# Minibinder mutations against an archaeal glutamine amidotransferase domain

The target is a glutamine amidotransferase domain-containing protein from Archaea.

Target sequence: MKNPIVLLIDMCKEDLHSLEFVRPIEEILIKEGRKYFVKKCSEIDDASLKKCSCVIISGTSLMDEDYLNYKDRFLFLKNFKKPVLGICAGMQIIAMIFSGKLAKSQEIGPQRIFFKRKFLGLEGDINVYSLHNYSVKNIKSFEVFAESEKSIQAFKHRDREIYGVMFHPESRNKKLIANFLK

Starting minibinder: GKAKDAIKKFLKLLKKDPKAAAAQSSDFAVQIFKGIKADNDDDDDEDDDEKLYRKIRQAIITAVDRALENQ

The two are predicted to dock like this:
């Protein structure tokens, strides 16, 4: 069997924040027996994209908007055929690359959301942890799987294995990430 | 010391405006961590630092969650 390698894109400007938003994803990857490597969003390159089998894009702290300066580094998503999971900031970037827009919408803390259909192993009423200042809108390329009162919480590209969640599964709902890796 | 000052700033904001404290929670975690390291001059082991940061982060998240539940 080929040993697929995960590209984990670190969206954090502050290296200590990576311990909160990236390290838990690394721990899931290790538990699932997956090889991986990490790149900052500012350092994405063609070699990394060619050698990986899939991509996970992390979130970051609520006050960190530095990743928005690197949107052009994500233009590869338009033609990328391998699976992608975007978390919070990662979902926002995915939406923008596919002509979506950000709208201010702050949600912080635990909340319950409803998944209309099965989404990476989640279905029905799910308790999640939100930490975001934005929702996404104008996302015609994507099917919406869950919403809160204020924001779209989960989507999948209609034709590609590109998934986004606005909540933070790396701390609560880790099975979502494990199921993405299958 | 510096850690105590950072903790006081966090708790004051948490009481005054829980949503603003929540928004800055990861930044307070960094400030408290750096304050502890400066106060103790103990930077020998990255694994110990990772565990320390995670304990601080979890304590802040717990405090924020409780404050937001009371709104």
């Amino acid at each position: 069997m080929k040993n697929p390698i995960v590209l984990l894109i670190d969206m954090c400007k502050e290296d200590l924040h990576s311990l909160e938003f990236v390290r838990p994803i690394e721990e899931i990857l290790i538990k699932e027996g997956r090889k991986y490597f990490v790149k900052k969003c500012s350092e994405i390159d063609d070699a990394s994209l060619k050698k990986c089998s899939c991509v996970i894009i992390s979130g970051t702290s609520l006050m960190d908007e530095d990743y928005l300066n690197y949107k052009d580094r994500f233009l590869f998503l338009k033609n990328f055929k391998k699976p992608v999971l975007g978390i919070c900031a990662g979902m926002q970037i995915i939406a923008m690359i596919f002509s979506g827009k950000l709208a201010k919408s702050q949600e912080i803390g635990p909340q319950r959301i409803f998944f209309k259909r099965k989404f990476l192993g989640l279905e029905g009423d799910i308790n999640v942890y939100s930490l975001h200042n934005y929702s996404v809108k104008n996302i015609k390329s994507f099917e919406v799987f869950a919403e809160s009162e204020k924001s779209i919480q989960a989507f999948k590209h209609r034709d590609r294995e590109i998934y986004g969640v606005m909540f933070h599964p790396e701390s609560r709902n880790k099975k979502l990430i494990a199921n993405f890796l299958k | 010391g510096k850690a105590k000052d950072a903790i006081k700033k966090f708790l004051k904001l948490l009481k005054k405006d829980p949503k603003a404290a929540a928004a800055q929670s990861s930044d307070f975690a960094v400030q408290i961590f750096k304050g502890i390291k400066a106060d103790n001059d103990d930077d020998d082991d990255e694994d110990d630092d990772e565990k320390l940061y995670r304990k601080i982060r979890q304590a802040i998240i717990t405090a924020v969650d409780r404050a937001l539940e009371n709104q």

All structures and binding outcomes here are computer predictions, not measurements.

## Variant 1

What happens when K34R replaces lysine with arginine in the binder's helix 2?

Result: Predicted affinity rises, and this variant becomes the running best. Both side chains rest against target L16, but arginine adds a salt bridge to target E14. That charge pair probably explains the gain, which comes even as binder A23 loosens against target L62.

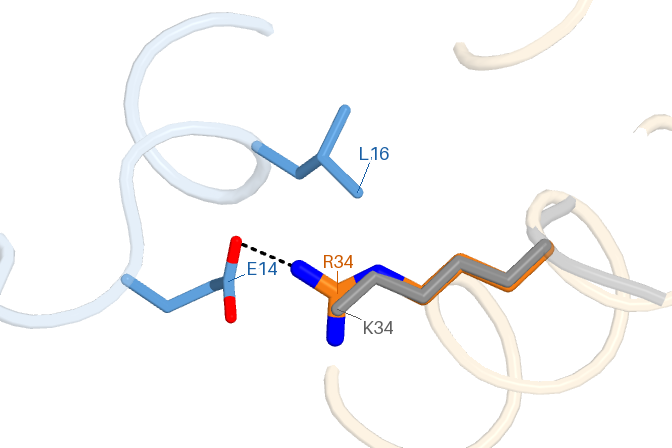
K34R, with the old side chain in gray, the new one in orange, and target E14 and L16 in blue. Only one of the repeated predictions is pictured each time, with dashes for its possible hydrogen bonds; the text counts only contacts that most of the models share.

## Variant 2

How does L68G, in the binder's helix 3, affect predicted binding?

Result: The variant underperforms in silico, so L68 stays. Leucine only grazes target I108, while glycine has no lasting contact. Losing that touch may matter, as may glycine's tendency to destabilize helices.

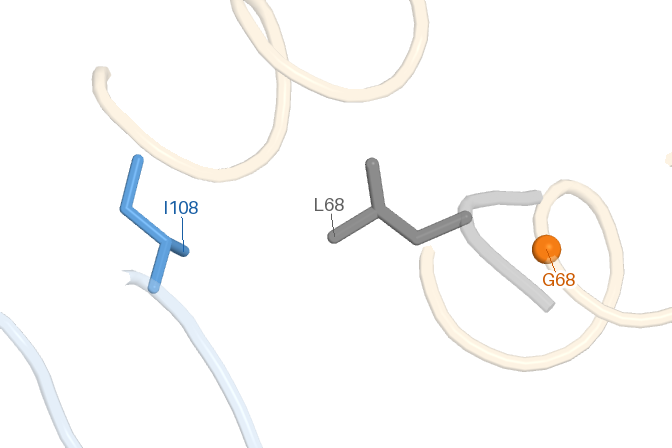
L68G beside target I108.

## Variant 3

What does lengthening an acidic side chain in helix 3 with D65E do?

Result: Predicted affinity is about the same, and D65 stays. Either acid lies against target P110. Glutamate also forms a salt bridge with target R172, without evident benefit.

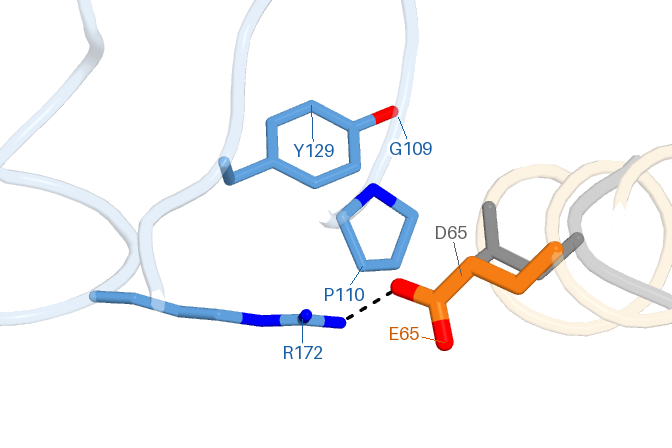
D65E with target G109, P110, Y129 and R172.

## Variant 4

How does the binder fare when A23S adds a hydroxyl group to helix 2?

Result: The predicted effect is negative, so A23 remains. Alanine lightly brushes target L62, M63, Q106 and I108, whereas serine hydrogen-bonds to Q106. The bond may not repay the cost of stripping water from a hydroxyl among mostly nonpolar neighbours.

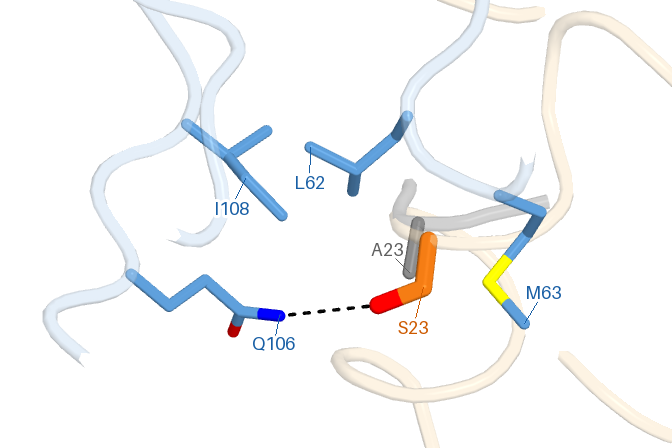
A23S among target L62, M63, Q106 and I108.

## Variant 5

What follows when R34H puts histidine in place of the binder's arginine?

Result: The mutation is predicted to weaken binding and is dropped. The salt bridge to target E14 disappears, and only a faint contact with target L16 survives. Histidine is shorter and mostly uncharged, which likely accounts for both losses.

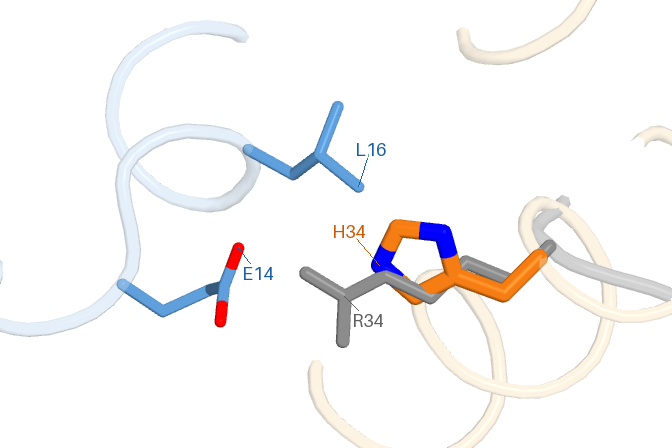
R34H near target E14 and L16.

## Variant 6

What is the effect of S25Q, a longer polar side chain in helix 2?

Result: This variant outperforms the running best in silico and replaces it. Serine has no persistent target contact, while glutamine just reaches target I108, Y129 and L131. It may fill a little space there, but such light contacts do not clearly explain the gain.

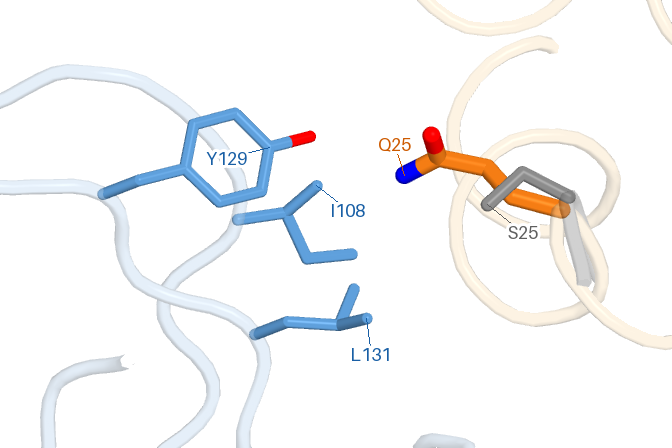
S25Q with target I108, Y129 and L131.

## Variant 7

How does I61R, trading a hydrophobic residue for a charged one in helix 3, compare?

Result: The variant is expected to be a stronger binder, and R61 is carried forward. Isoleucine merely skims target Y129, whereas arginine settles against it and hydrogen-bonds to target S171. The added reach and polar tip seem to outweigh binder Y53 losing its hydrogen bond and packing with target E20.

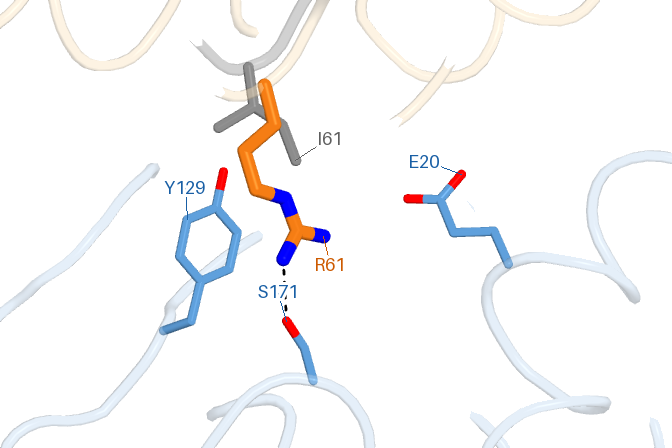
I61R alongside target E20, Y129 and S171.

## Variant 8

What happens when A22L enlarges a nonpolar side chain in helix 2?

Result: Predicted affinity falls sharply, and A22 is retained. Both residues contact target I108, but three packing contacts vanish elsewhere: binder S26 with target S61, binder E50 with target R23, and binder R61 with target Y129. Leucine is plausibly too bulky for this spot and shifts the whole binder.

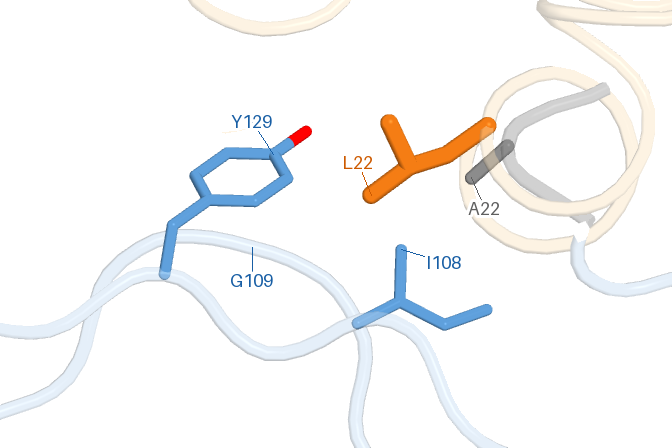
A22L next to target I108, G109 and Y129.

## Variant 9

Does removing a negative charge from helix 3 with D65N matter?

Result: The predicted effect is neutral, leaving the running best unchanged. Asparagine meets target P110 as aspartate does, suggesting that this contact needs no charge. Binder Y53 regains its hydrogen bond and packing with target E20, to no net advantage.

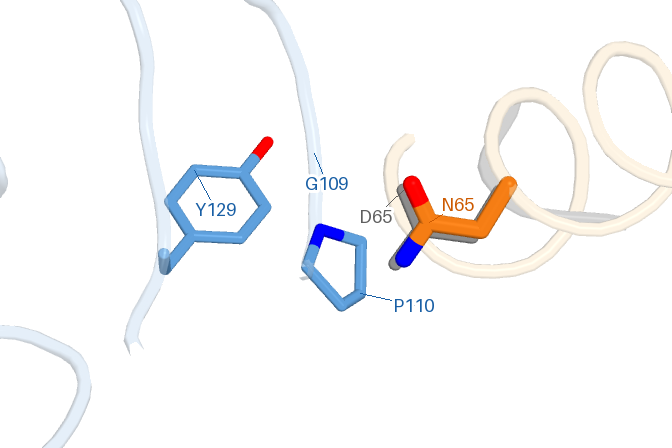
D65N with target G109, P110 and Y129.

## Variant 10

How does D65E behave now that the binder carries Q25 and R61?

Result: It again performs on a par with the running best in silico and is not kept. Glutamate preserves the contact with target P110, this time without bridging to target R172. Binder Y53 also recovers its contacts with target E20.

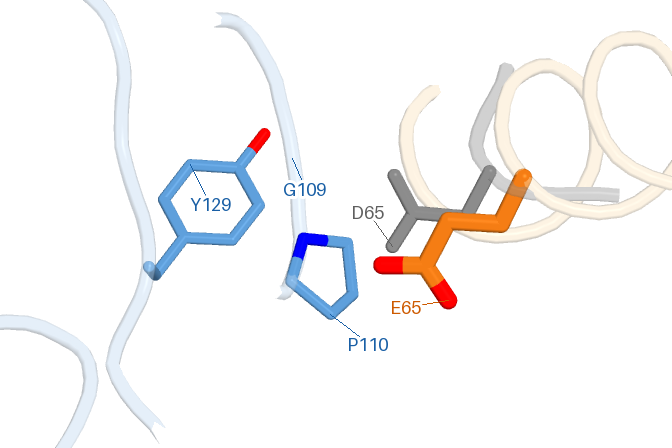
D65E near target G109, P110 and Y129.

## Variant 11

What comes of trimming a helix 3 arginine with R57A?

Result: The mutation is predicted to strengthen binding and joins the running best. Alanine still sits against target E20 but gives up arginine's salt bridge to it, and binder S26 loses its packing with target S61. Meanwhile, binder Y53 hydrogen-bonds to target E20, binder D65 hydrogen-bonds to target Y129, and binder L68 closes onto target I108. The smaller residue may let helix 3 seat better.

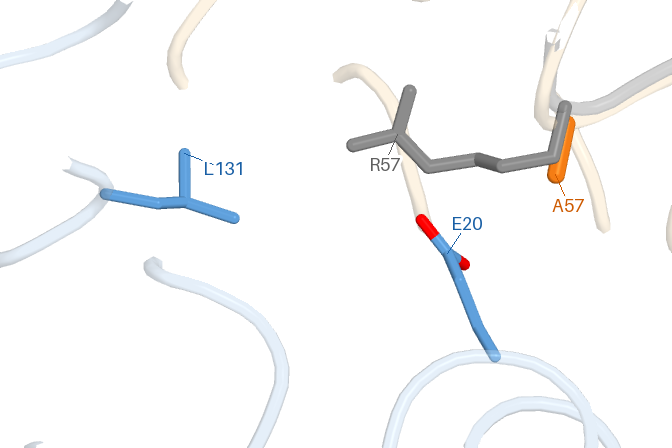
R57A beside target E20 and L131.

## Variant 12

How does the binder respond to R34P in helix 2?

Result: The predicted effect is strongly negative, so R34 stays. Proline keeps neither the salt bridge to target E14 nor the contact with target L16, and binder Y53 loses its hydrogen bond to target E20. Lacking a backbone NH, proline probably also distorts the helix.

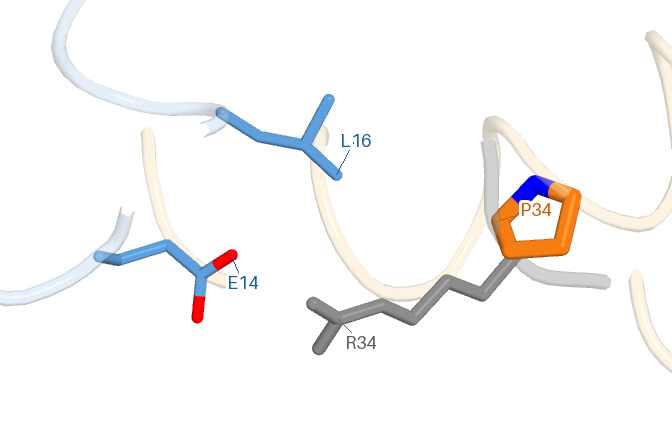
R34P with target E14 and L16.

## Variant 13

What does adding a negative charge to helix 3 through A59E do?

Result: Predicted affinity holds about level, and A59 stays. Neither residue engages the target, which may explain the indifference.

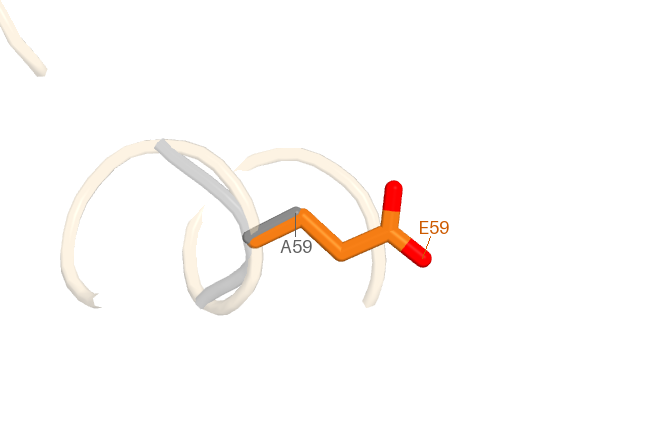
A59E, with no target residue near enough to draw.

## Variant 14

What about E69A, which removes a charge near the binder's C-terminus?

Result: The variant roughly matches the running best in silico and is set aside. Position 69 has no stable target contact either way, although binder S26 regains its packing with target S61.

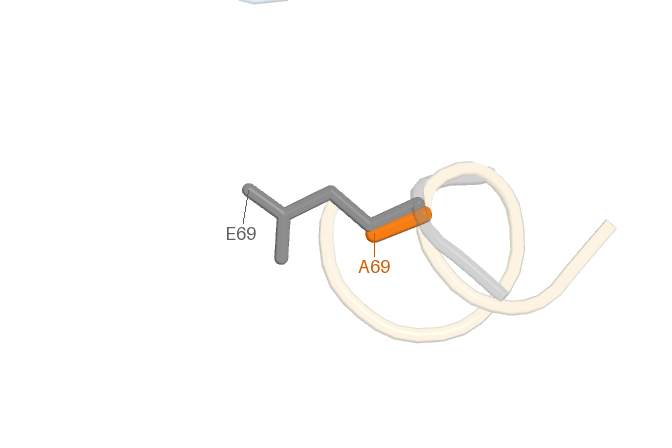
E69A, with no target residue in drawing range.

## Variant 15

Does G35A, which adds a methyl group in helix 2, alter the prediction?

Result: Binding is expected to be about as strong, so G35 remains. Alanine generally suits helices better, but neither residue holds a target contact. Binder S26 again meets target S61, without apparent benefit.

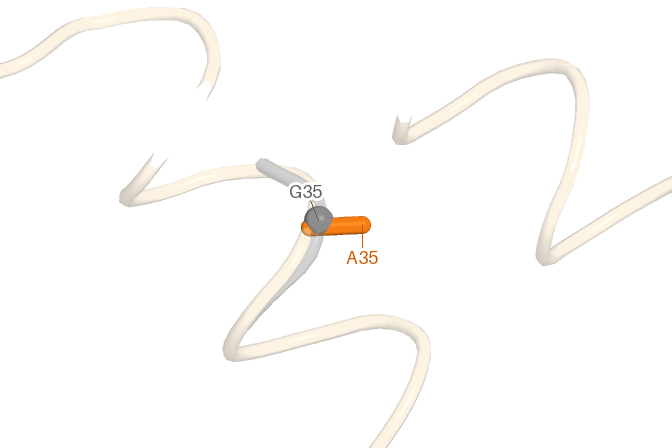
A close-up of G35A on the binder alone.

## Variant 16

What happens when E46P places proline in a binder loop?

Result: The predicted effect is negligible, and E46 stays. Neither residue makes lasting contact with the target, while binder S26 regains target S61. A loop presumably accommodates proline more easily than a helix does.

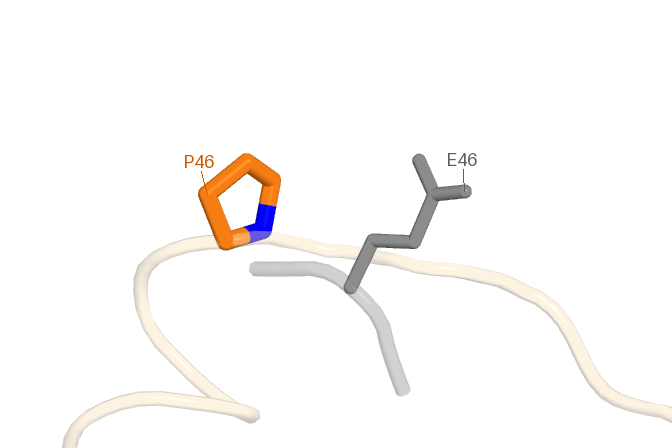
E46P, with no target residue close enough to appear.

## Variant 17

How does S26D, introducing an acid into helix 2, fare?

Result: Predicted affinity is essentially unchanged, and S26 is kept. Both residues lie against target H17 and make a backbone hydrogen bond with it. Aspartate adds contacts with target F21 and S61, but puts a like charge near target E20 in place of serine's hydrogen bond. Binder Y53 also loses its hydrogen bond to E20, and binder A57 its packing there, so gains and losses may cancel.

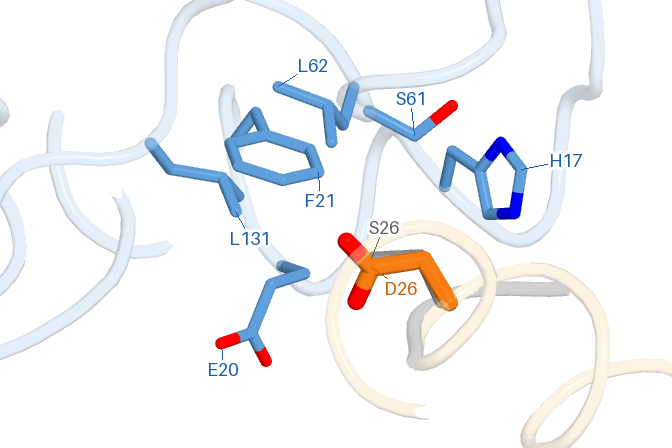
S26D among target H17, E20, F21, S61, L62 and L131.

## Variant 18

What is the effect of E50Q, which turns a helix 3 acid into an amide?

Result: The variant performs much like the running best in silico and is not adopted. Glutamine still touches target L19 but loses the packing and salt bridge with target R23, and binder L68 loses its packing with target I108. Relief of repulsion from target E27 may compensate.

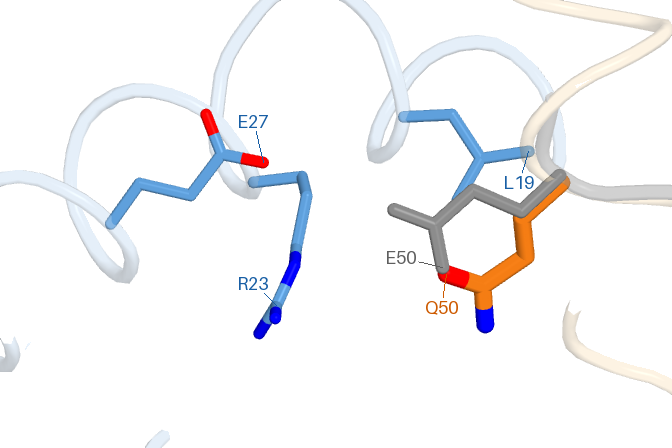
E50Q with target L19, R23 and E27.

## The final design

The overall best is variant 11, which carries S25Q, K34R, R57A and I61R. It is predicted to bind far more strongly than the starting design, and its interface is modelled with confidence.

Final sequence: GKAKDAIKKFLKLLKKDPKAAAAQQSDFAVQIFRGIKADNDDDDDEDDDEKLYRKIAQAIRTAVDRALENQ

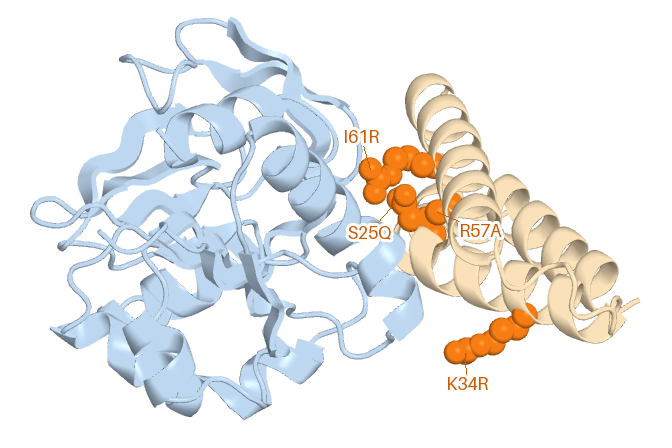
The final complex, with the target in pale blue, the binder in pale orange, and side chains that differ from the start as orange spheres.

## What this target wants from a binder

On the binder's helix 2, the predictions favor arginine at 34, which pairs with target E14 while covering target L16. Binder V30, F33 and Y53 also surround that leucine, though none is varied here. Alanine is preferred to leucine at 22 and to serine at 23, and glutamine to serine at 25. Position 26 holds target H17 with either serine or aspartate.

On helix 3, they favor a small residue at 57 and arginine at 61, which in the final model reaches target E20, Y129 and S171. Binder L68 is worth keeping beside target I108. Binder E50 and R54 pair with target R23 and E27 respectively, although the charge at 50 appears dispensable. Position 65 accepts an acid or an amide against target P110.

The predictions argue against bulk at binder position 22, histidine or proline at 34, and glycine at 68. The mutations that stay clear of the target change little, and an extra hydrogen bond or salt bridge does not guarantee a gain, so each is best judged alongside what shifts elsewhere in the interface.